User: The site on this DUF86 domain-containing protein mixes greasy helical surface with charged side chains. How can a nanobody cover the first without stranding the second away from water?
Target: MRKDPEVFLAHILESIDLIEGYSAGKTREEFVESRQLQDAIIRRIEIIGEAVKNLPEDFKRNHPEIAWQKVAGMRDVLIHQYFGVDLALTWDVIQSDIPDLKRYISRIREGRK
Starting nanobody: QVQLQESGGGLVQAGGSLRLSCAASGRTISNYNMGWFRQAPGKEREFVAAISAIDGSTYDADSVKGRFAISRDNAKNTVYLQMNSLKPEDTAVYYCAARPSIFFKGPTGPFGYWGQGTQVTVSS

Modelled complex:
């Protein structure tokens, strides 16, 4: 029995919308200086990773332009146990990869309707 | 945060070869797509080549395909452009560029970090 990916795609988009809302109108300097903003965004990143882990493998194979393993493991790239959050890379990801992911996931969902 | 410094440019005769280097500092480039662009006098900057952070795939502009090769050495935090069979029309300032890429392969979207450029002049 094949899982319907729709629930997990919706969770990914919801978390992206929250990241965009949290970061709207903020500068890199504001992000670096706000622990609350950092924590909120990191939590959404973790939720995105969890949703990707639940996507069916055949669904992920049909969309090879996305590095699904990297999306699922994004938290481990951005967060170091001893050194904390890589704030510069996190900010760069918010400004570039996250909008791209939103666009691709939205397109996939529209194509499924 | 990522600082990029190109080197290896210079004057070369048509048919010759050069290898450009781009040393990165401030951050490791292992999570960045790296690219080379060039700008000839009076022309707009154009894409030359890119290499994916995800799987090492390379992408070349049609005008340099078969003659130029991009590569990277993550241990040295450096990107290279090997330029062979150079032509006078390859004369330009060459720029190294970086874009974070955690989720996607390929040379998509605008590059956010740029070097100062290195001049390549190909004489007849």
């Amino acid at each position: 029995m094949r899982k319907d990916p729709e629930v997990f795609l919706a969770h990914i988009l919801e978390s992206i919308d929250l990241i965009e809302g949290y970061s709207a109108g903020k500068t890199r300097e504001e992000f670096v200086e706000s622990r609350q903003l950092q924590d909120a965004i990191i939590r959404r990143i973790e939720i995105i990773g969890e949703a990707v882990k639940n996507l069916p493998e055949d669904f992920k194979r049909n969309h090879p332009e996305i590095a699904w393993q990297k999306v699922a493991g994004m938290r481990d790239v951005l967060i170091h146990q001893y050194f904390g959050v890589d704030l510069a890379l996190t900010w760069d990801v918010i400004q570039s990869d996250i909008p791209d992911l939103k666009r691709y996931i939205s397109r996939i969902r529209e194509g499924r309707k | 945060q990522v600082q990029l410094q190109e080197s290896g440019g210079g004057l070369v005769q048509a048919g010759g070869s050069l290898r450009l280097s781009c040393a990165a500092s401030g951050r490791t480039i292992s999570n960045y797509n790296m690219g080379w662009f060039r700008q000839a006098p009076g022309k707009e900057r154009e894409f030359v080549a890119a290499i994916s952070a995800i799987d090492g795939s390379t992408y070349d502009a049609d005008s340099v395909k078969g003659r130029f090769a991009i590569s990277r050495d993550n241990a040295k935090n450096t990107v290279y452009l090997q330029m062979n069979s150079l032509k006078p029309e390859d004369t330009a300032v060459y720029y190294c560029a970086a874009r974070p890429s955690i989720f996607f392969k390929g040379p998509t979207g605008p590059f956010g970090y740029w070097g100062q450029g290195t001049q390549v002049t190909v004489s007849s």

Reply: We can compare candidates with the baseline, the best design so far. All structures and binding outcomes here are computed rather than measured. Numbering runs sequentially along each chain, not by an antibody scheme, and replacements are always in the binder.

User: P107 in CDR3 has no steady target contact. True or false: P107I changes binding very little.

Reply: True; predicted binding is about the same, so the baseline stays. I107 makes no steady contact either, although binder R99 and F103 each lose a bond to target D97.

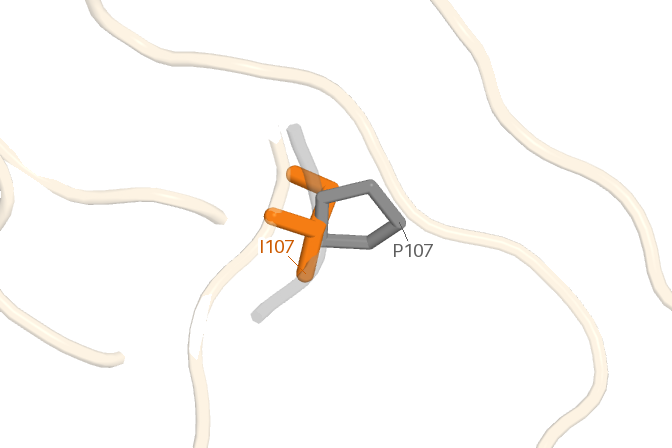
P107I, with no target residue close enough to draw; close-ups show old side chains gray, new ones orange and target residues blue. Only one of the repeated predictions is pictured each time, with dashes for its possible hydrogen bonds; only those that persist from model to model count as bonds in the text.

User: CDR3's P100 rests against target D92 and S96, while Y113 hydrogen-bonds to target R28 and D92. Does P100D with Y113L disrupt association?

Reply: Yes, predicted association is badly disrupted, leaving no reliable pose. Aspartate may repel target D92, and leucine cannot make tyrosine's hydrogen bonds; either could be responsible.

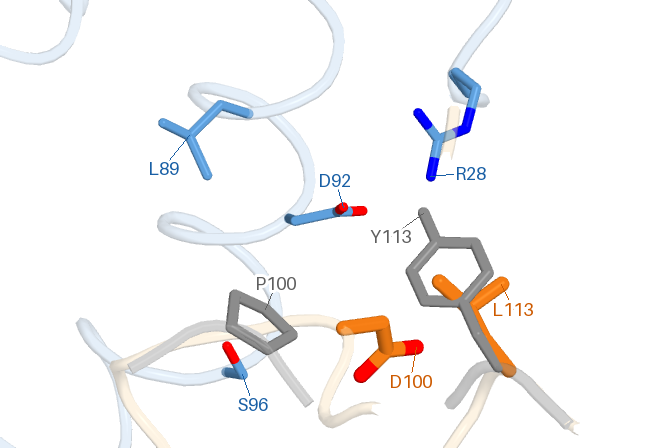
P100D and Y113L overlaid on the earlier pose, near target R28, D92 and S96.

User: D55 in CDR2 has no steady contact, and P100 lies against target D92 and S96. D55S with P100A: keep or toss?

Reply: Keep; predicted binding improves, making this the baseline. S55 stays out of contact. A100 still touches target D92 and gains a backbone hydrogen bond to S96, plausibly because alanine has the amide hydrogen proline lacks. Binder R99 trades its salt bridge to target D97 for contacts with S96. Neither replacement can be credited alone.

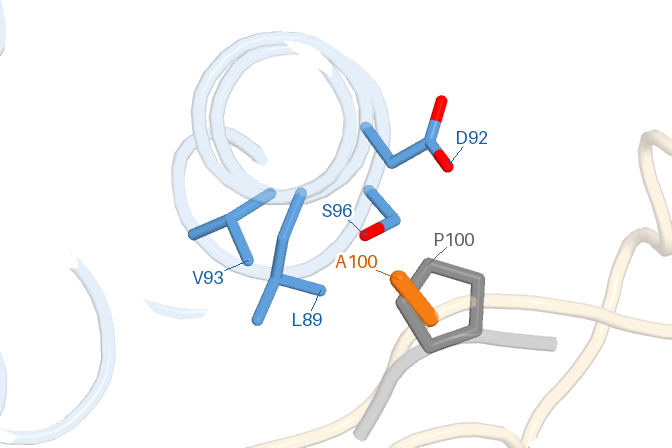
P100A beside target D92, V93 and S96.

User: CDR1's Y32 touches target L89 and hydrogen-bonds to D92; R99 bonds to target S96 and D100. Determine whether binding rises after Y32L with R99G.

Reply: No, it falls steeply in the prediction, and the placement becomes uncertain. Both side chains lose their polar groups, and glycine may also loosen CDR3.

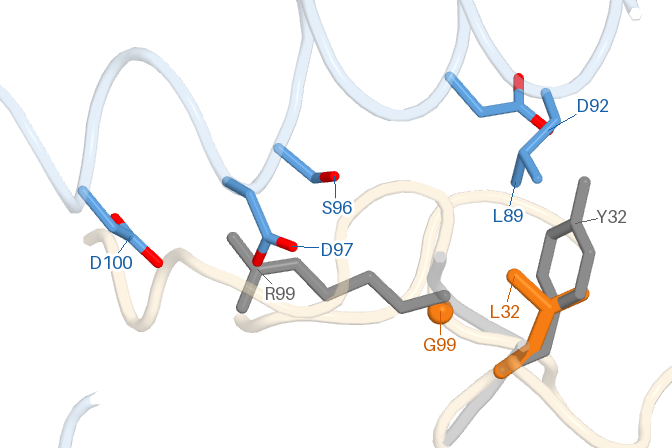
Y32L and R99G overlaid on the earlier pose, near target L89, D92, S96 and D100.

User: P107 still has no steady contact. If we make P107I on the current baseline, do we lose affinity?

Reply: No, we gain predicted affinity, and I107 joins the baseline. It still makes no steady contact, but binder K105 now meets target P64. The loop may settle differently alongside S55 and A100, though the contacts don't fully explain the different outcome.

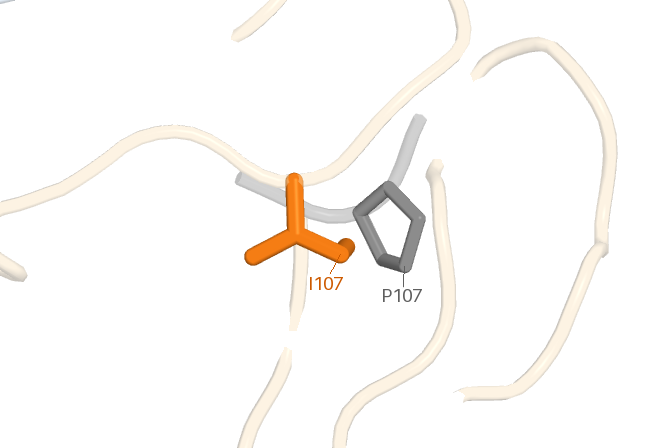
P107I, with no target residue near enough to show.

User: CDR3's F104 nestles against target I66, D100, L101 and Y104; Y113 bonds to target R28 and D92. Is binding lost with F104Q and Y113N?

Reply: Yes, predicted binding declines sharply, with no dependable pose. Small polar amides probably cannot replace the surface these rings bury, but their effects aren't separated.

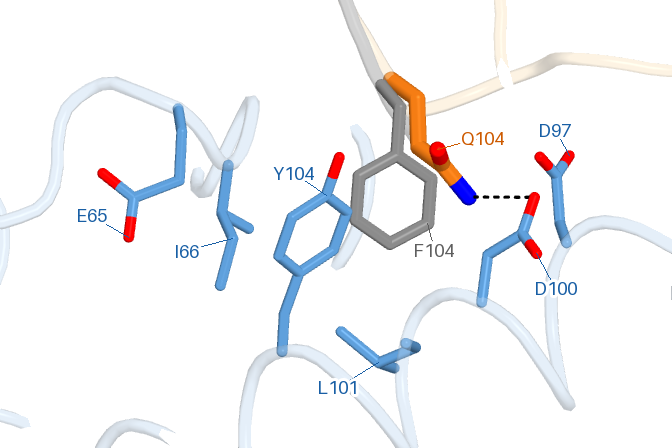
F104Q among target I66, D100, L101 and Y104.

User: CDR1's N31 touches target L89. CDR3's I102 touches target V93, its backbone bonding to D97. True or false: N31F with I102L changes binding very little.

Reply: False; predicted binding improves, and both enter the baseline. F31 reaches target V77 as well as L89, while L102 adds L89 and keeps the earlier contacts. The pair likely covers more hydrophobic surface, though each one's share is unknown.

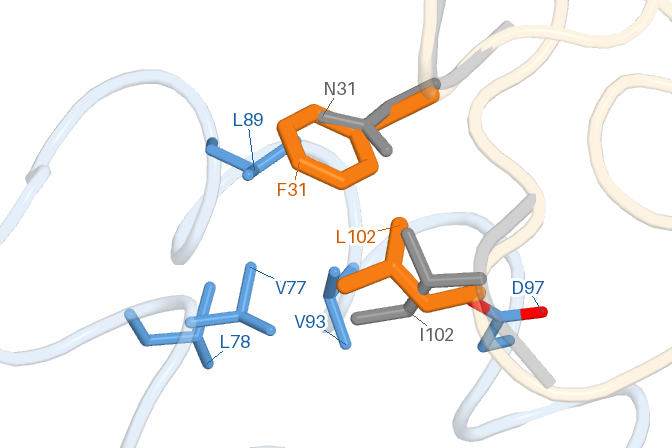
N31F and I102L near target V77, L89, V93 and D97.

User: CDR1's R27 forms a salt bridge with target D86 and touches A88 and L89. CDR3's T108 hydrogen-bonds to target D100. Does R27K with T108N disrupt association?

Reply: Yes, modelled association weakens. K27 keeps the salt bridge but loses the packing, and N108 only grazes target D100. Preserving charge and polarity apparently doesn't preserve fit.

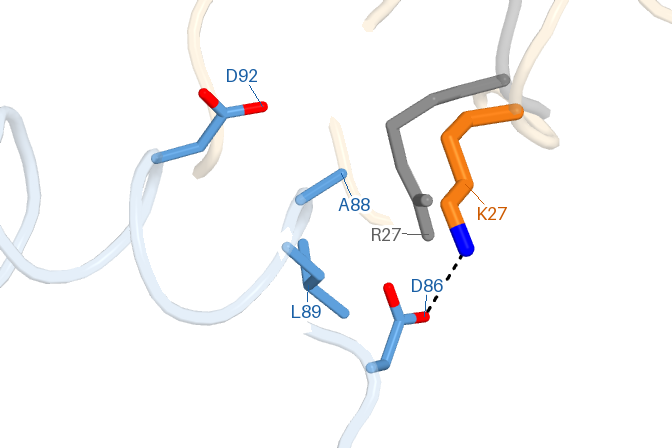
R27K near target D86, A88 and L89.

User: CDR3's F103 sits against target V71, M74, D97, I98 and L101, with backbone bonds to A67 and D97. F103M: keep or toss?

Reply: Keep; predicted binding improves, so M103 is carried forward. It retains both backbone bonds and all the packing except target I98. Flexible methionine may fit this hydrophobic pocket more comfortably than a rigid ring, although the contacts alone don't explain the gain.

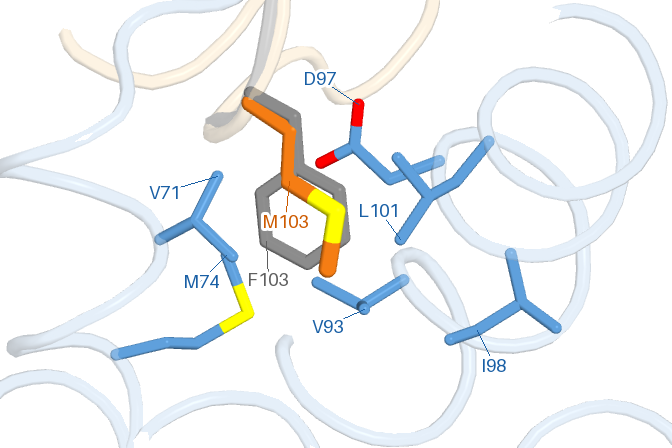
F103M among target V71, M74, I98 and L101.

User: A100 touches target D92, and its backbone bonds to S96. Determine whether binding rises after A100K.

Reply: No, predicted binding falls a long way, and no convincing pose emerges. Despite the nearby acid, lysine is probably too long for a spot that accommodates compact proline or alanine.

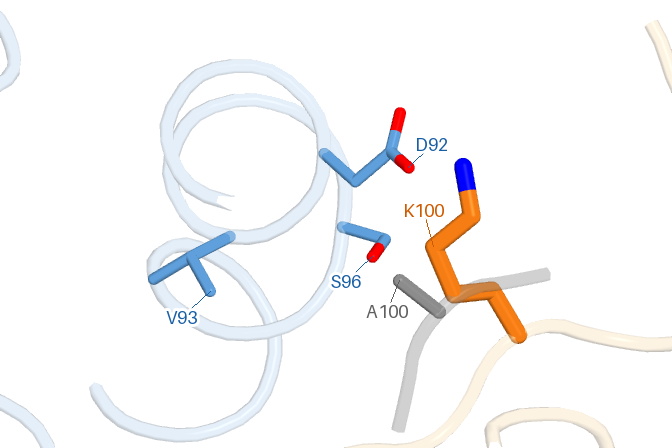
A100K beside target D92, V93 and S96.

User: L102 touches target M74, L89 and V93; M103 fills the pocket by target V71 and L101. If we make L102R and M103W, do we lose affinity?

Reply: Yes, predicted affinity falls heavily. R102 loses target V93 and brings charge onto greasy surface. W103 touches more residues but loses its backbone bond to target D97, while binder Y32, I54 and A100 each shed a contact. Buried charge, crowding or both could be the cause.

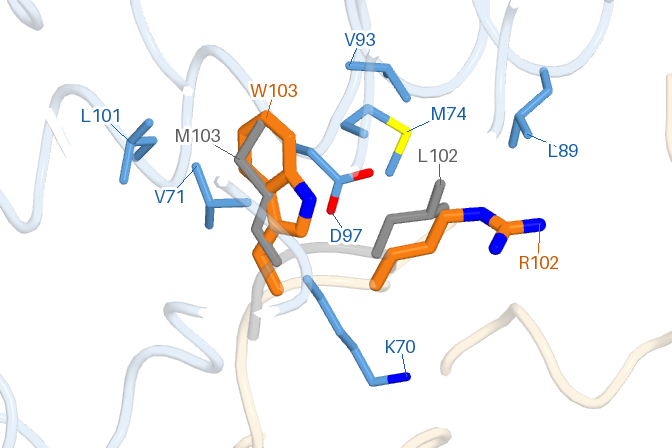
L102R and M103W near target K70, V71, M74, L89 and V93.

User: Y32 contacts target L89 and D92, and L102 covers target M74, L89 and V93. Is binding lost with Y32N and L102V?

Reply: Yes, it declines severely in the prediction, with no trustworthy pose. Both side chains shrink, which may leave gaps around target L89.

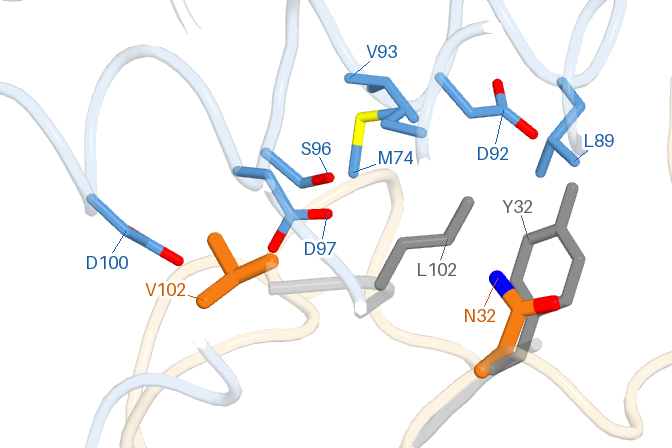
Y32N and L102V overlaid on the earlier pose, near target M74, L89, D92 and V93.

User: F104 lies against target I66, D100, L101 and Y104. True or false: F104N alone changes binding very little.

Reply: False; predicted binding deteriorates drastically, and the pose is unresolved. This single replacement suggests that the patch needs a large nonpolar partner.

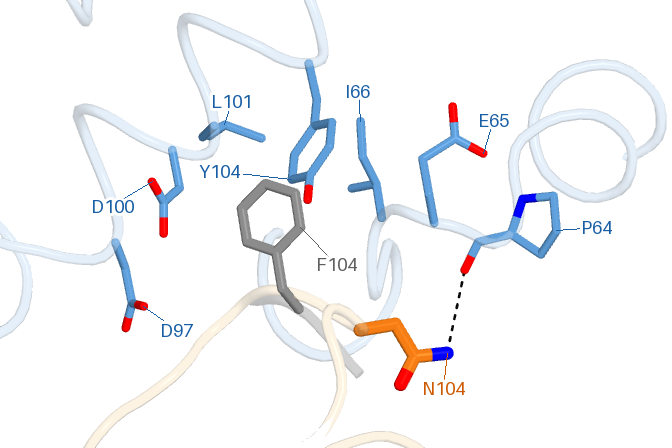
F104N among target I66, D100, L101 and Y104.

User: R27 pairs with target D86 and touches A88; CDR3's S101 just brushes target D97. Does R27H with S101G disrupt association?

Reply: No, predicted association is essentially unaffected, and the baseline stays. H27 hydrogen-bonds to target D86 and touches L89, perhaps making up for the salt bridge. G101 remains marginal to the interface.

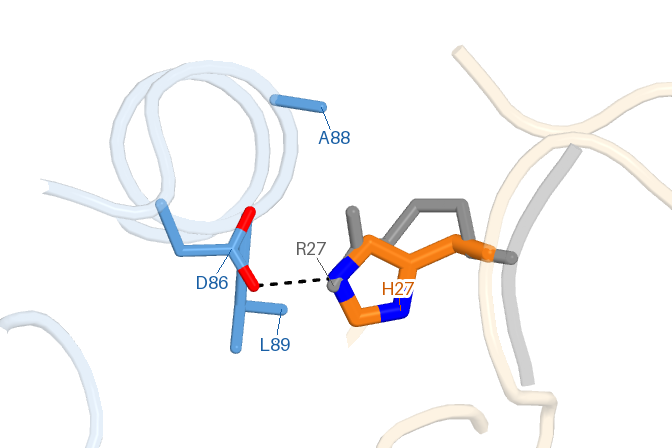
R27H near target D86, A88 and L89.

User: Y32 touches target L89 and hydrogen-bonds to D92; A100 meets target D92 and S96. Y32F with A100K: keep or toss?

Reply: Toss; predicted binding worsens greatly. K100 forms a salt bridge with target D92, but the pose shifts: F32 has no steady contact, and binder Q1 and R27 lose their partners. A100K is already damaging alone, so we can't judge the cost of removing tyrosine's hydroxyl.

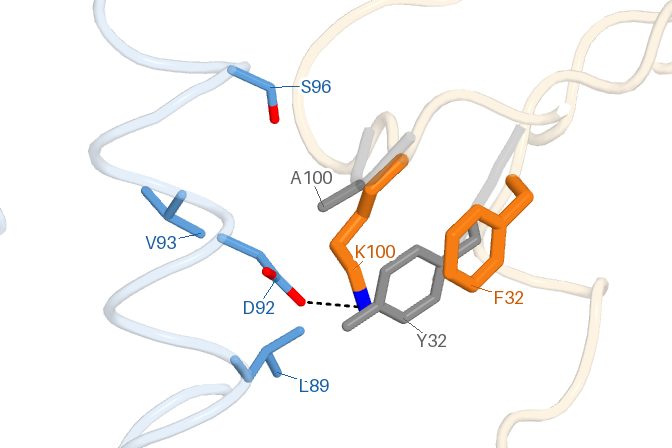
Y32F and A100K near target L89, D92 and S96.

User: R99 hydrogen-bonds to the backbone of target S96 and forms a salt bridge with D100, though it sits near the like-charged target R103. Determine whether binding rises after R99H.

Reply: No, predicted binding falls. H99 still touches target S96 but makes neither bond, and binder R27 slips off target A88. Arginine's bonds seem to outweigh any repulsion.

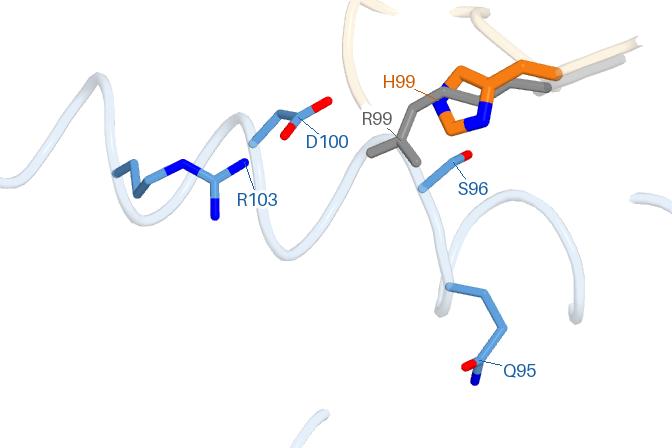
R99H near target S96, D100 and R103.

User: R99 bonds to target S96 and D100, and F104 covers target I66, L101 and Y104. If we make R99M and F104E, do we lose affinity?

Reply: Yes, predicted affinity drops steeply, without a credible pose. Methionine cannot form the salt bridge, and glutamate would put an acid on hydrophobic surface beside target D100. Both may contribute.

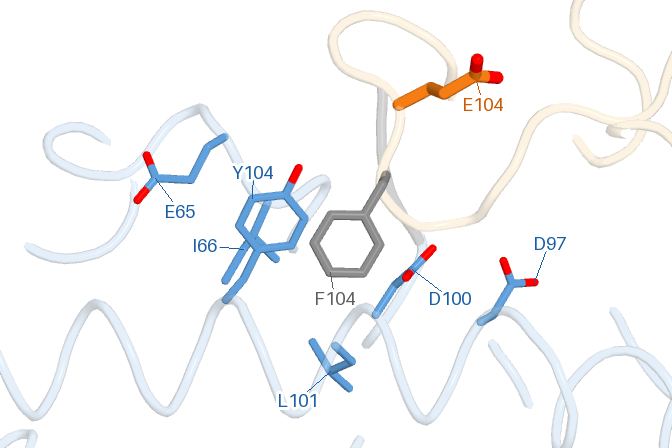
F104E among target I66, D100, L101 and Y104.

User: Is binding lost with R99V alone, replacing the arginine that bonds to target S96 and D100?

Reply: Yes, predicted binding declines. V99 hardly reaches target S96. Like histidine, valine presumably lacks the length and charge to engage target D100.

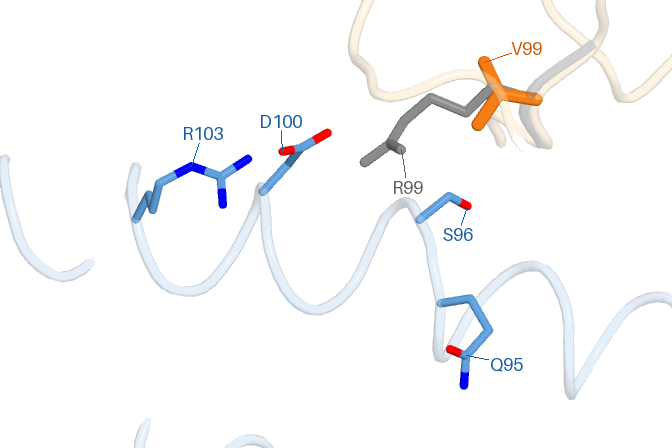
R99V near target S96, D100 and R103.

User: S101 skims target D97, and Y113 hydrogen-bonds to target R28 and D92. True or false: S101I with Y113I changes binding very little.

Reply: False; predicted binding deteriorates markedly, with no settled pose. Isoleucine cannot supply tyrosine's hydrogen bonds and may crowd the loop at 101; the two effects can't be told apart.

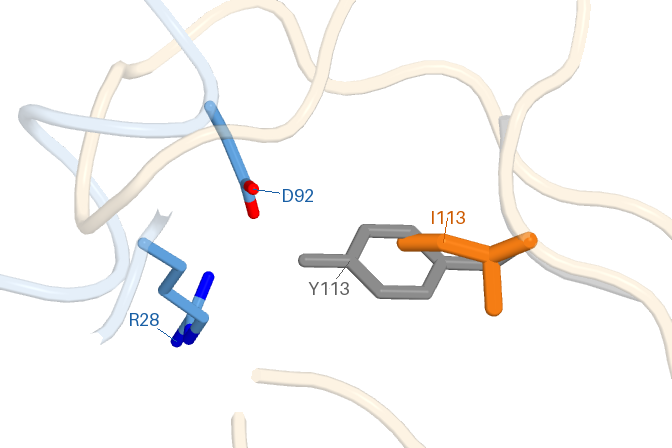
Y113I overlaid on the earlier pose, near target R28 and D92.

User: Which design comes out best overall?

Reply: The baseline carrying N31F, D55S, P100A, I102L, F103M and P107I. It is predicted to bind far better than the start, with a confidently modelled interface.
Final nanobody: QVQLQESGGGLVQAGGSLRLSCAASGRTISFYNMGWFRQAPGKEREFVAAISAISGSTYDADSVKGRFAISRDNAKNTVYLQMNSLKPEDTAVYYCAARASLMFKGITGPFGYWGQGTQVTVSS

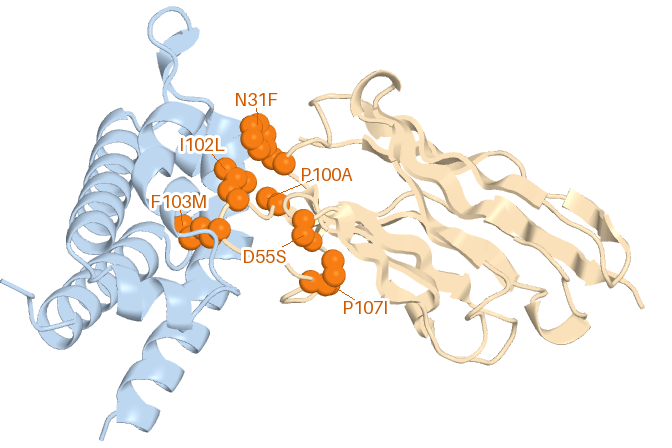
The final complex, with the target pale blue, the binder pale orange and side chains that differ from the start as orange spheres.

User: What does this target want from a binder?

Reply: The predictions favor a hydrophobic CDR3 core: leucine at 102 over target L89 and V93, methionine at 103 against V71 and M74, and phenylalanine at 104 against I66, L101 and Y104. Binder F31 extends this cover to target V77, though its benefit and L102's are only seen together.

Around that core, they favor arginine at 99 for target S96 and D100, and a small residue at 100 whose backbone can bond to S96. Binder Y32 and Y113 both hydrogen-bond to target D92 and look worth keeping, although neither is replaced alone. Position 27 appears to suit arginine or histidine, each combining a bond to target D86 with packing.

The predictions disfavor polar side chains at 104, lysine at 100, shorter uncharged ones at 99, and the pairing of charge at 102 with extra bulk at 103. A new salt bridge or extra packing is unlikely to help if it displaces the contacts around it.